# Mutations in a minibinder designed against Imm1

The starting design is a helical minibinder of 94 residues that lays its first helix across an acidic face of the target, the bacterial immunity protein Imm1. All structures and changes in binding described here are computed, not measured.

Target sequence: MIQLPIYEEFAHWLDDLLENNEMPEETQAYCFNLYEESDEDHIYGVQLVAAGEFDPGDKEGEWACEEVWSSGENIFTVDTSDEDDTGWSHAQELFREMAEEYLRNGKYADVIKGAKGIAMGFVDGDLEIIG

Starting binder sequence: SEEEEQIRRIIKRHLKLALRLQNEVKRMEEEGASEEEIEAYIRESVQAIYEDFNRRIAPFPERAEEIKARAKEALEAHLNPDLLLHFEVVYDGN

Predicted complex (target, then binder):
């Protein structure tokens, strides 16, 4: 179960994105791209992308490079430096939990769930299908 | 192999950072940023992205030329020509 304050911040970020942007009609899937944002491995970010292709069998995620829309440098960041676990795997789990909670209860969850699929993962790793 | 997997990850990150820049430039244009402001942002961003790439390929000095060629091919497949030229300048300059 994720902590309430961080999820509320994530959800507001995603609400603003989806409220203020129209997703292209050619959108086939959404991807939450995760980044290591600093030279220190304690700050992580998530970017939302709308992809014009969807191939769940391609776990390396070449399909997600067909970006028909993205949040660009509008990145939601998490600083894990004060936590017991500051590693990327923990950050990935945290972002997965927040994304899954948004898909269950988020204000614009139906926009994202309308695509053929929803993936997430670090941009230098494999993608995980979450919806 | 484990080394090849690491190299693929490095190239994918490089491509994703370049695409992130490309999309931000589109947003700047839509918001009416000047050509001068956009050019300065591109030059600064491309330099930072290239420095990140060089740090990550440093452990593979015998394969550096191969990795750069594969990264360039990935960029060529996805970037607009003007942005690609900025990356090519830093590749050739270092």
């Amino acid at each position: 179960m994720i902590q309430l304050p961080i999820y509320e911040e994530f959800a507001h970020w995603l609400d603003d994105l989806l409220e203020n942007n129209e997703m292209p009609e050619e959108t086939q899937a959404y991807c939450f791209n995760l980044y290591e944002e600093s030279d220190e491995d304690h700050i992580y970010g998530v970017q939302l992308v709308a992809a014009g292709e969807f191939d769940p069998g391609d776990k390396e995620g070449e399909w997600a490079c067909e970006e028909v829309w993205s949040s660009g440098e509008n990145i939601f960041t998490v600083d894990t430096s004060d936590e017991d676990d500051t590693g990327w795997s923990h950050a990935q789990e945290l972002f997965r939990e927040m994304a899954e909670e948004y898909l269950r209860n988020g204000k614009y969850a139906d926009v994202i769930k309308g695509a053929k699929g929803i993936a997430m993962g670090f941009v230098d790793g494999d993608l995980e299908i979450i919806g | 192999s484990e080394e090849e997997e690491q190299i693929r990850r490095i190239i994918k990150r490089h491509l994703k950072l370049a695409l992130r820049l490309q999309n931000e430039v589109k947003r700047m244009e839509e918001e009416g940023a000047s050509e001068e402001e956009i050019e300065a942002y591109i030059r600064e961003s491309v330099q930072a992205i290239y420095e990140d790439f060089n740090r990550r390929i440093a452990p593979f000095p015998e394969r550096a030329e191969e990795i750069k060629a594969r990264a360039k091919e990935a960029l060529e497949a996805h970037l607009n020509p003007d942005l690609l030229l900025h990356f090519e300048v830093v590749y050739d300059g270092n």

Early in helix 1, binder R8, R9, K12 and R13 meet a region that includes target E60 and the V123–G125 loop. In the middle, binder L15 and L19 cover target C65, binder L17 rests on target Y35, and binder K16 pairs with target E67. Further along, binder R20 forms salt bridges with target E37 and E73.

## Round 1

The binder mutations L17Y, E24Q and H78Y together are predicted to impair binding severely. In the parent sequence, the best design so far, L17 contacts target Y35, E24 hydrogen-bonds to the backbone of target E73, and H78 in helix 3 grazes target C65 and E66. The variant cannot be placed reliably, leaving the cause unresolved.

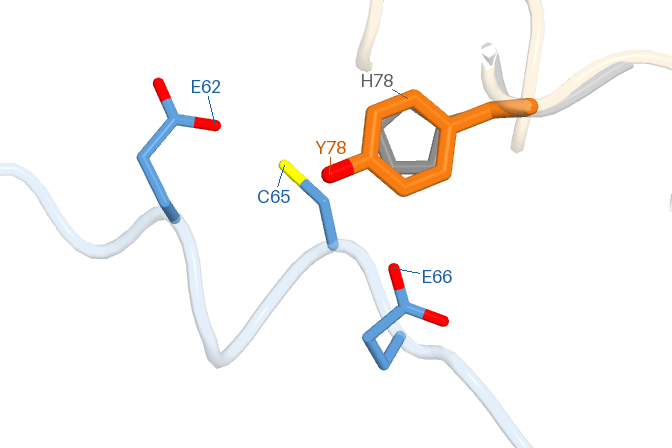
H78Y overlaid on the parent pose near target E62, C65 and E66, with the old side chain gray, the new one orange and target residues blue. The close-ups each come from a single predicted structure, whose polar contacts are dashed; the text follows the consensus of the predictions, so the two can differ.

## Round 2

R13M, R20K and R55K are expected to reduce affinity greatly. Binder R13 originally bonds to the backbone of target E36, and R20 spans two target acids, whereas R55 has no lasting partner. No dependable complex emerges. Losing the interface arginines is a plausible cause, though neither is tested alone here.

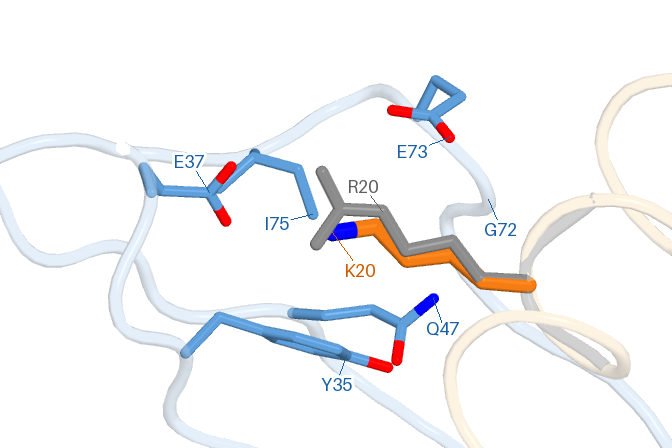
R20K overlaid on the parent pose near target Y35, E37, E73 and I75.

## Round 3

With R9Y, E24Y and R56E, the design ranks far lower. The original residues contact target D124, E73 and E36, respectively, and the variant's placement is uncertain. R56E could turn a helix 2 salt bridge into repulsion, but either bulky tyrosine might also contribute.

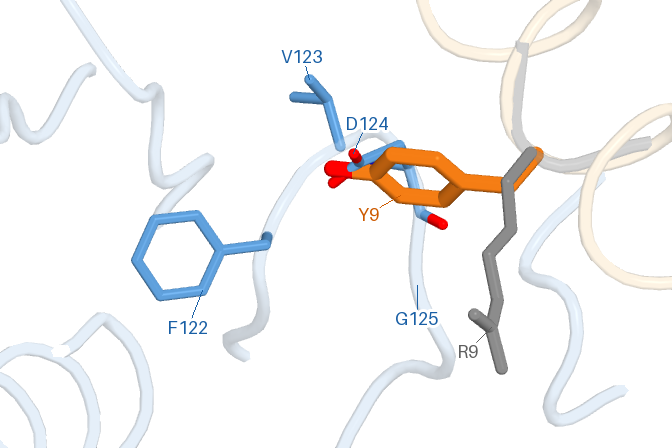
R9Y overlaid on the parent pose beside target F122–G125.

## Round 4

R27H alone is predicted to impair binding. This helix 1 arginine holds no persistent contact, yet the variant lacks a well-defined pose. Reduced positive charge near an acidic surface may matter, but the contacts offer no explanation.

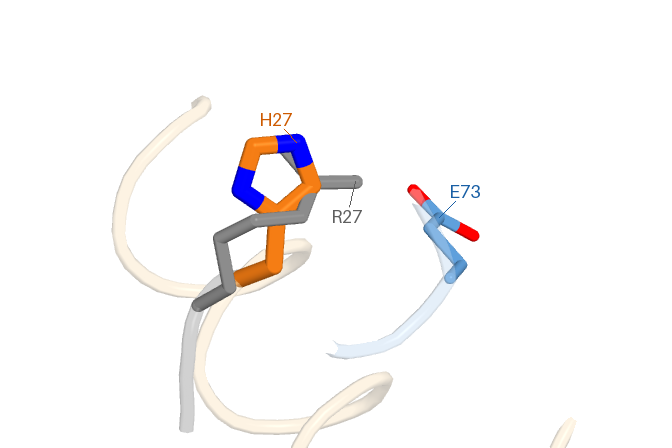
R27H near target E73.

## Round 5

H86E ranks far below the parent sequence. Binder H86, in helix 4, does not steadily engage the target, so direct contacts do not explain why the variant has no reliable binding mode.

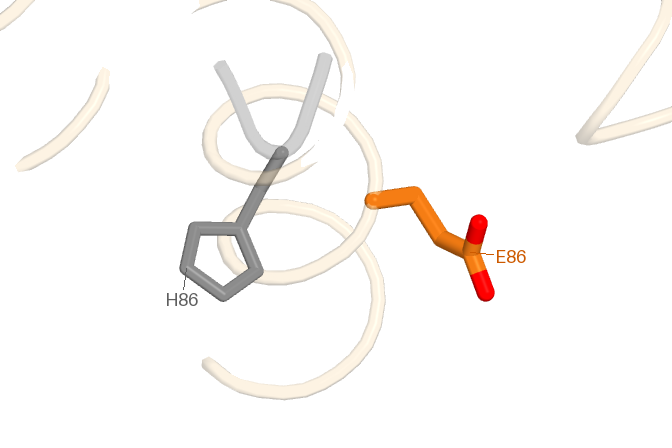
H86E, with no target residue close enough to draw.

## Round 6

A74K is expected to enhance affinity and is carried forward. The helix 3 alanine has no stable partner, while the longer, positive lysine reaches target E62 to form a salt bridge. The backbone of binder K16 also gains a hydrogen bond to target Y35. The benefit probably comes from pairing an additional acid while leaving the helix 1 side chains intact.

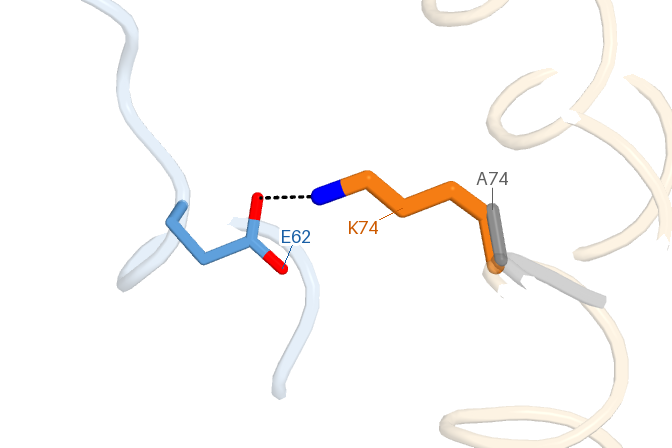
A74K beside target E62.

## Round 7

R9H is predicted to improve binding and joins the parent sequence. Arginine simply lies against target D124. Histidine fits against target D124 and G125, hydrogen-bonding to the D124 backbone and to D126. This closer fit to the loop appears to outweigh losses elsewhere, including the bond from binder R13 to the backbone of target E36.

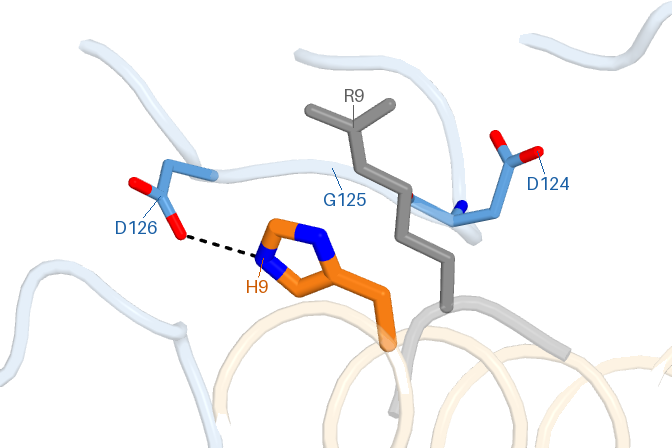
R9H beside target D124, G125 and D126.

## Round 8

The combination of N23G, H78Y and H86E ranks higher, and all three are kept. Where binder H78 only brushes the surface, tyrosine lies against target E62, C65 and E66 and hydrogen-bonds to E62. Binder G23 gives up the asparagine's bond to target E67, and binder E86 finds no steady partner.

The tyrosine is the likeliest contributor, although it is not isolated. H78Y and H86E both appeared in much lower-ranked variants, which suggests that the surrounding sequence matters.

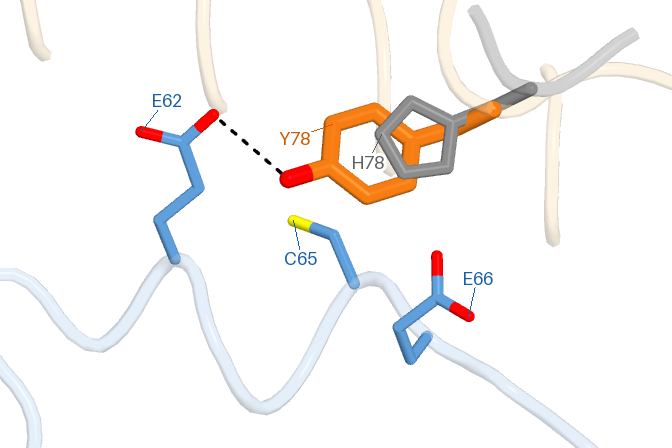
H78Y beside target E62, C65 and E66.

## Round 9

E24Q leaves predicted affinity essentially unchanged and is not adopted. Like glutamate, glutamine touches target G72 and E73 and bonds to the E73 backbone, an interaction that needs no charge. Elsewhere, gains and losses seem to balance: binder R27 gains a bond to the backbone of target S71, for example, while binder Y78 loses its bond to target E62.

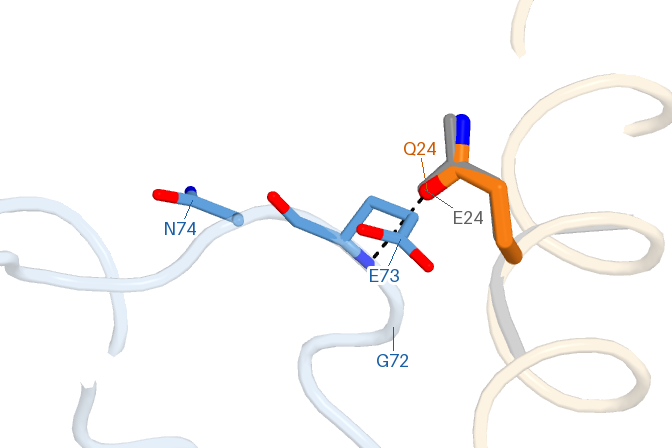
E24Q beside target G72, E73 and N74.

## Round 10

L15Y, K16V and R56W are expected to reduce affinity sharply. In the parent sequence, L15 covers target C65, while K16 and R56 form salt bridges with target E67 and D124, respectively. The variant has no trustworthy pose. Removing two positive charges and enlarging a central side chain could each be costly.

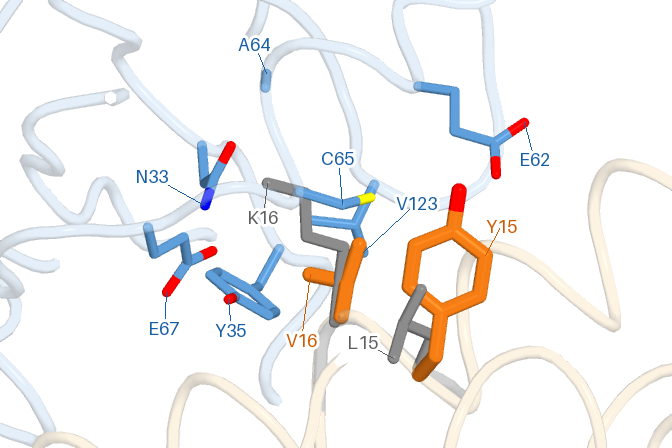
K16V and L15Y overlaid on the parent pose near target N33, A64, C65, E67 and V123.

## Round 11

H9M, L17W and E24Q together are predicted to improve binding, giving a new parent sequence. Binder M9 loses the histidine's hydrogen bonds, but its flexible chain reaches target E60 as well as D124 and G125. Binder W17 presents a broader surface than leucine to target Y35, and binder Q24 preserves the glutamate's contacts. New hydrogen bonds link binder K16 to target N33 and Y35, and binder R27 to the backbone of target S71.

Since E24Q alone was neutral, the gain probably involves M9, W17 or both.

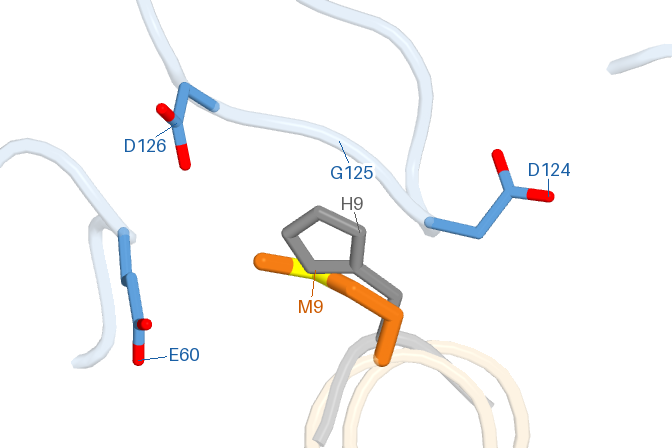
H9M near target E60 and D124–D126.

## Round 12

The variant carrying Q24F, K26V and Y78F ranks much lower. Binder F24 still touches target E73 but loses the backbone hydrogen bond. Binder F78 keeps the ring contacts but lacks the hydroxyl that bonds to target E62. Binder position 26 has no regular partner before or after. The two lost bonds may explain the drop, though their effects cannot be separated.

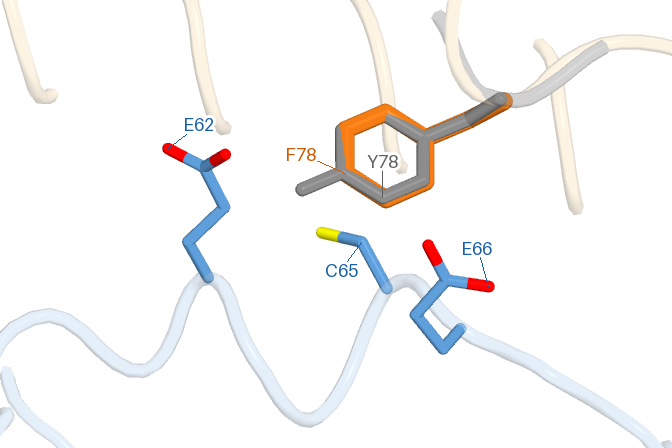
Y78F beside target E62, C65 and E66.

## Round 13

L15F by itself is predicted to impair binding severely. Leucine sits on target C65, in a helical segment, and with phenylalanine the binder has no well-supported position. The site may be too tight for a larger, rigid ring, consistent with the round that included L15Y.

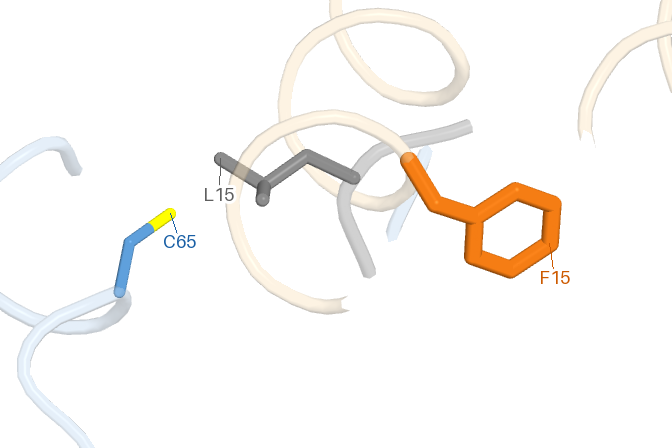
L15F beside target C65.

## Round 14

R20H is expected to reduce affinity greatly. Arginine lies along target Y35, E73 and I75 while pairing with E37 and E73. The variant yields no reliable complex, presumably because histidine is too short and too seldom charged to serve both acids.

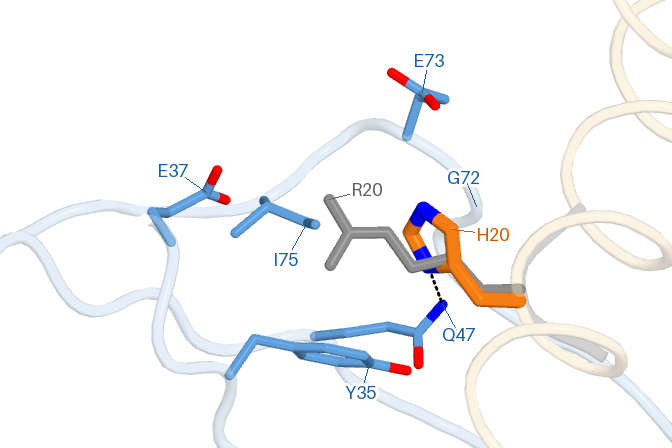
R20H among target Y35, E37, E73 and I75.

## Round 15

With M9Y, R13N and K16M, the design ranks far lower. Binder Y9 gains a hydrogen bond to target D126 but leaves target E60. Binder N13 loses the arginine's contact with target D124 and only skims V123. Binder M16 touches target N33 and V123 without the lysine's hydrogen bonds. Losing two positive charges against this acidic face may outweigh the new bond.

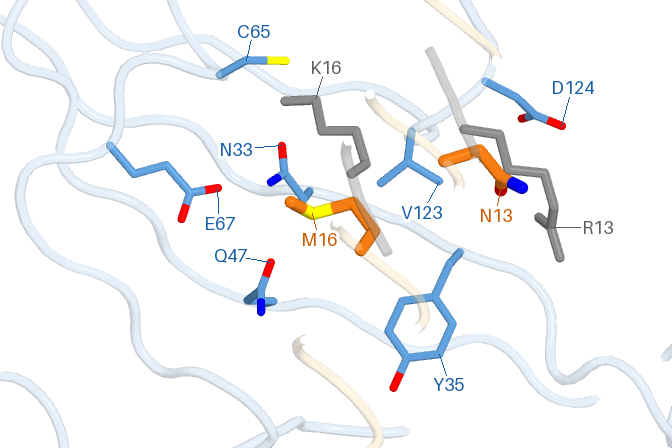
K16M and R13N near target N33, Y35, V123 and D124.

## Round 16

L19M, R20H and R27K are predicted to impair binding heavily. In the parent sequence, L19 covers target C65 and E67, R20 bridges target E37 and E73, and R27 bonds to target S71. The new arrangement is uncertain. R20H alone was comparably damaging, so little can be inferred about its companions.

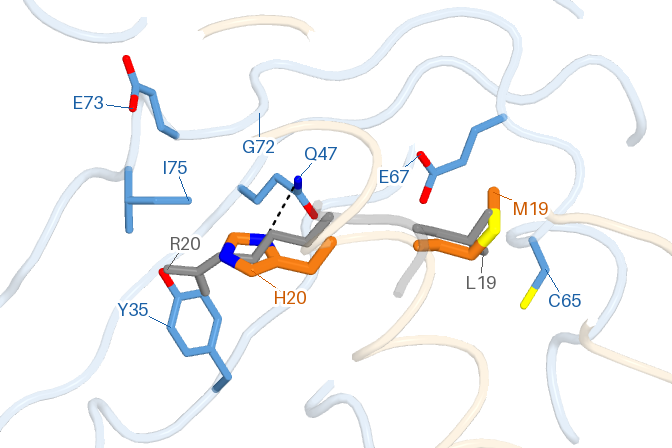
R20H and L19M near target Y35, C65, E67 and E73.

## Round 17

L19N, K26I and Y41G are expected to reduce affinity by a wide margin. The polar N19 keeps the leucine's contact with target E67 but loses C65. Binder position 26 stays unengaged, G41 gives up a faint contact with target E73, and binder Q24 detaches from target G72 and E73. Poorer nonpolar packing may be responsible, and glycine could also loosen helix 2.

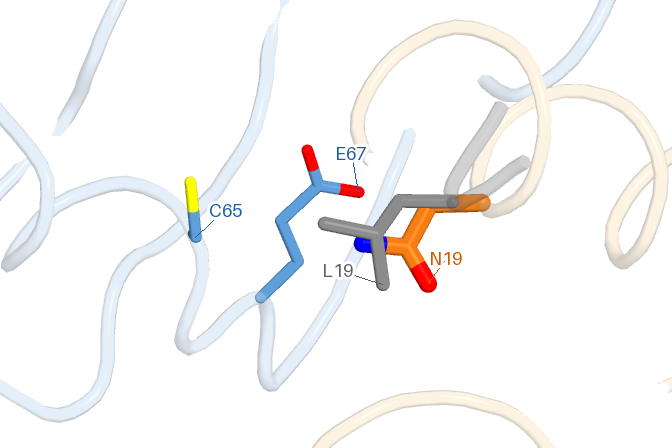
L19N beside target C65 and E67.

## Round 18

R20K on its own ranks far lower. Lysine retains only the contact with target Y35, losing both salt bridges and the packing against target E73 and I75. Positive charge alone therefore seems insufficient: the site appears to need the reach and broad guanidinium group of arginine.

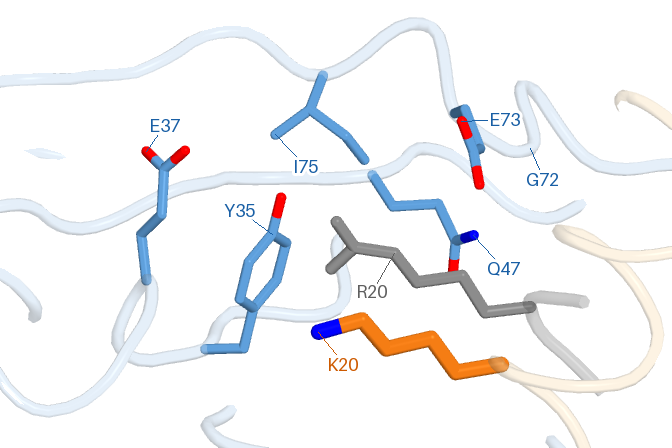
R20K among target Y35, E37, E73 and I75.

## Round 19

M9E is predicted to impair binding severely. Methionine lies against target E60, D124 and G125, whereas the glutamate variant cannot be positioned with confidence. Repulsion from target E60, D124 and nearby D126 is the likely reason.

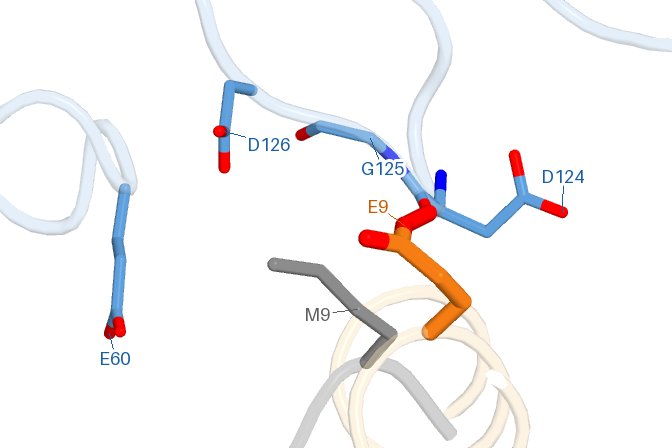
M9E near target E60 and D124–D126.

## Final design and target preferences

The best design is the one from round 11, which ranks far above the start and has a confidently predicted interface. It carries R9M, L17W, N23G, E24Q, A74K, H78Y and H86E.

Final binder sequence: SEEEEQIRMIIKRHLKWALRLQGQVKRMEEEGASEEEIEAYIRESVQAIYEDFNRRIAPFPERAEEIKARAKEKLEAYLNPDLLLEFEVVYDGN

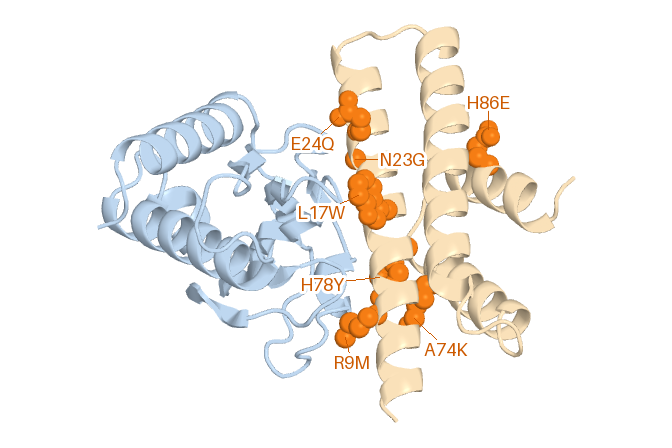
The final complex, with the target pale blue, the binder pale orange and side chains that differ from the start as orange spheres.

The predictions favor a first helix that combines basic residues with well-fitted nonpolar ones. The clearest preferences are arginine at binder position 20, between target E37 and E73, and leucine at 15, over target C65. Position 9 suits methionine or histidine against the target's D124 loop, and position 24 accepts glutamine or glutamate for a backbone hydrogen bond. Support for binder R13, K16, W17 and L19 comes only from combined mutations and is less certain.

On helix 3, the predictions favor engaging target E62 with lysine at binder position 74 and, probably, tyrosine at 78. They argue against an acid at binder position 9, an aromatic ring at 15, lysine or histidine at 20, histidine at 27, and combinations that strip positive charges from the interface or remove the hydrogen-bonding groups at 24 and 78.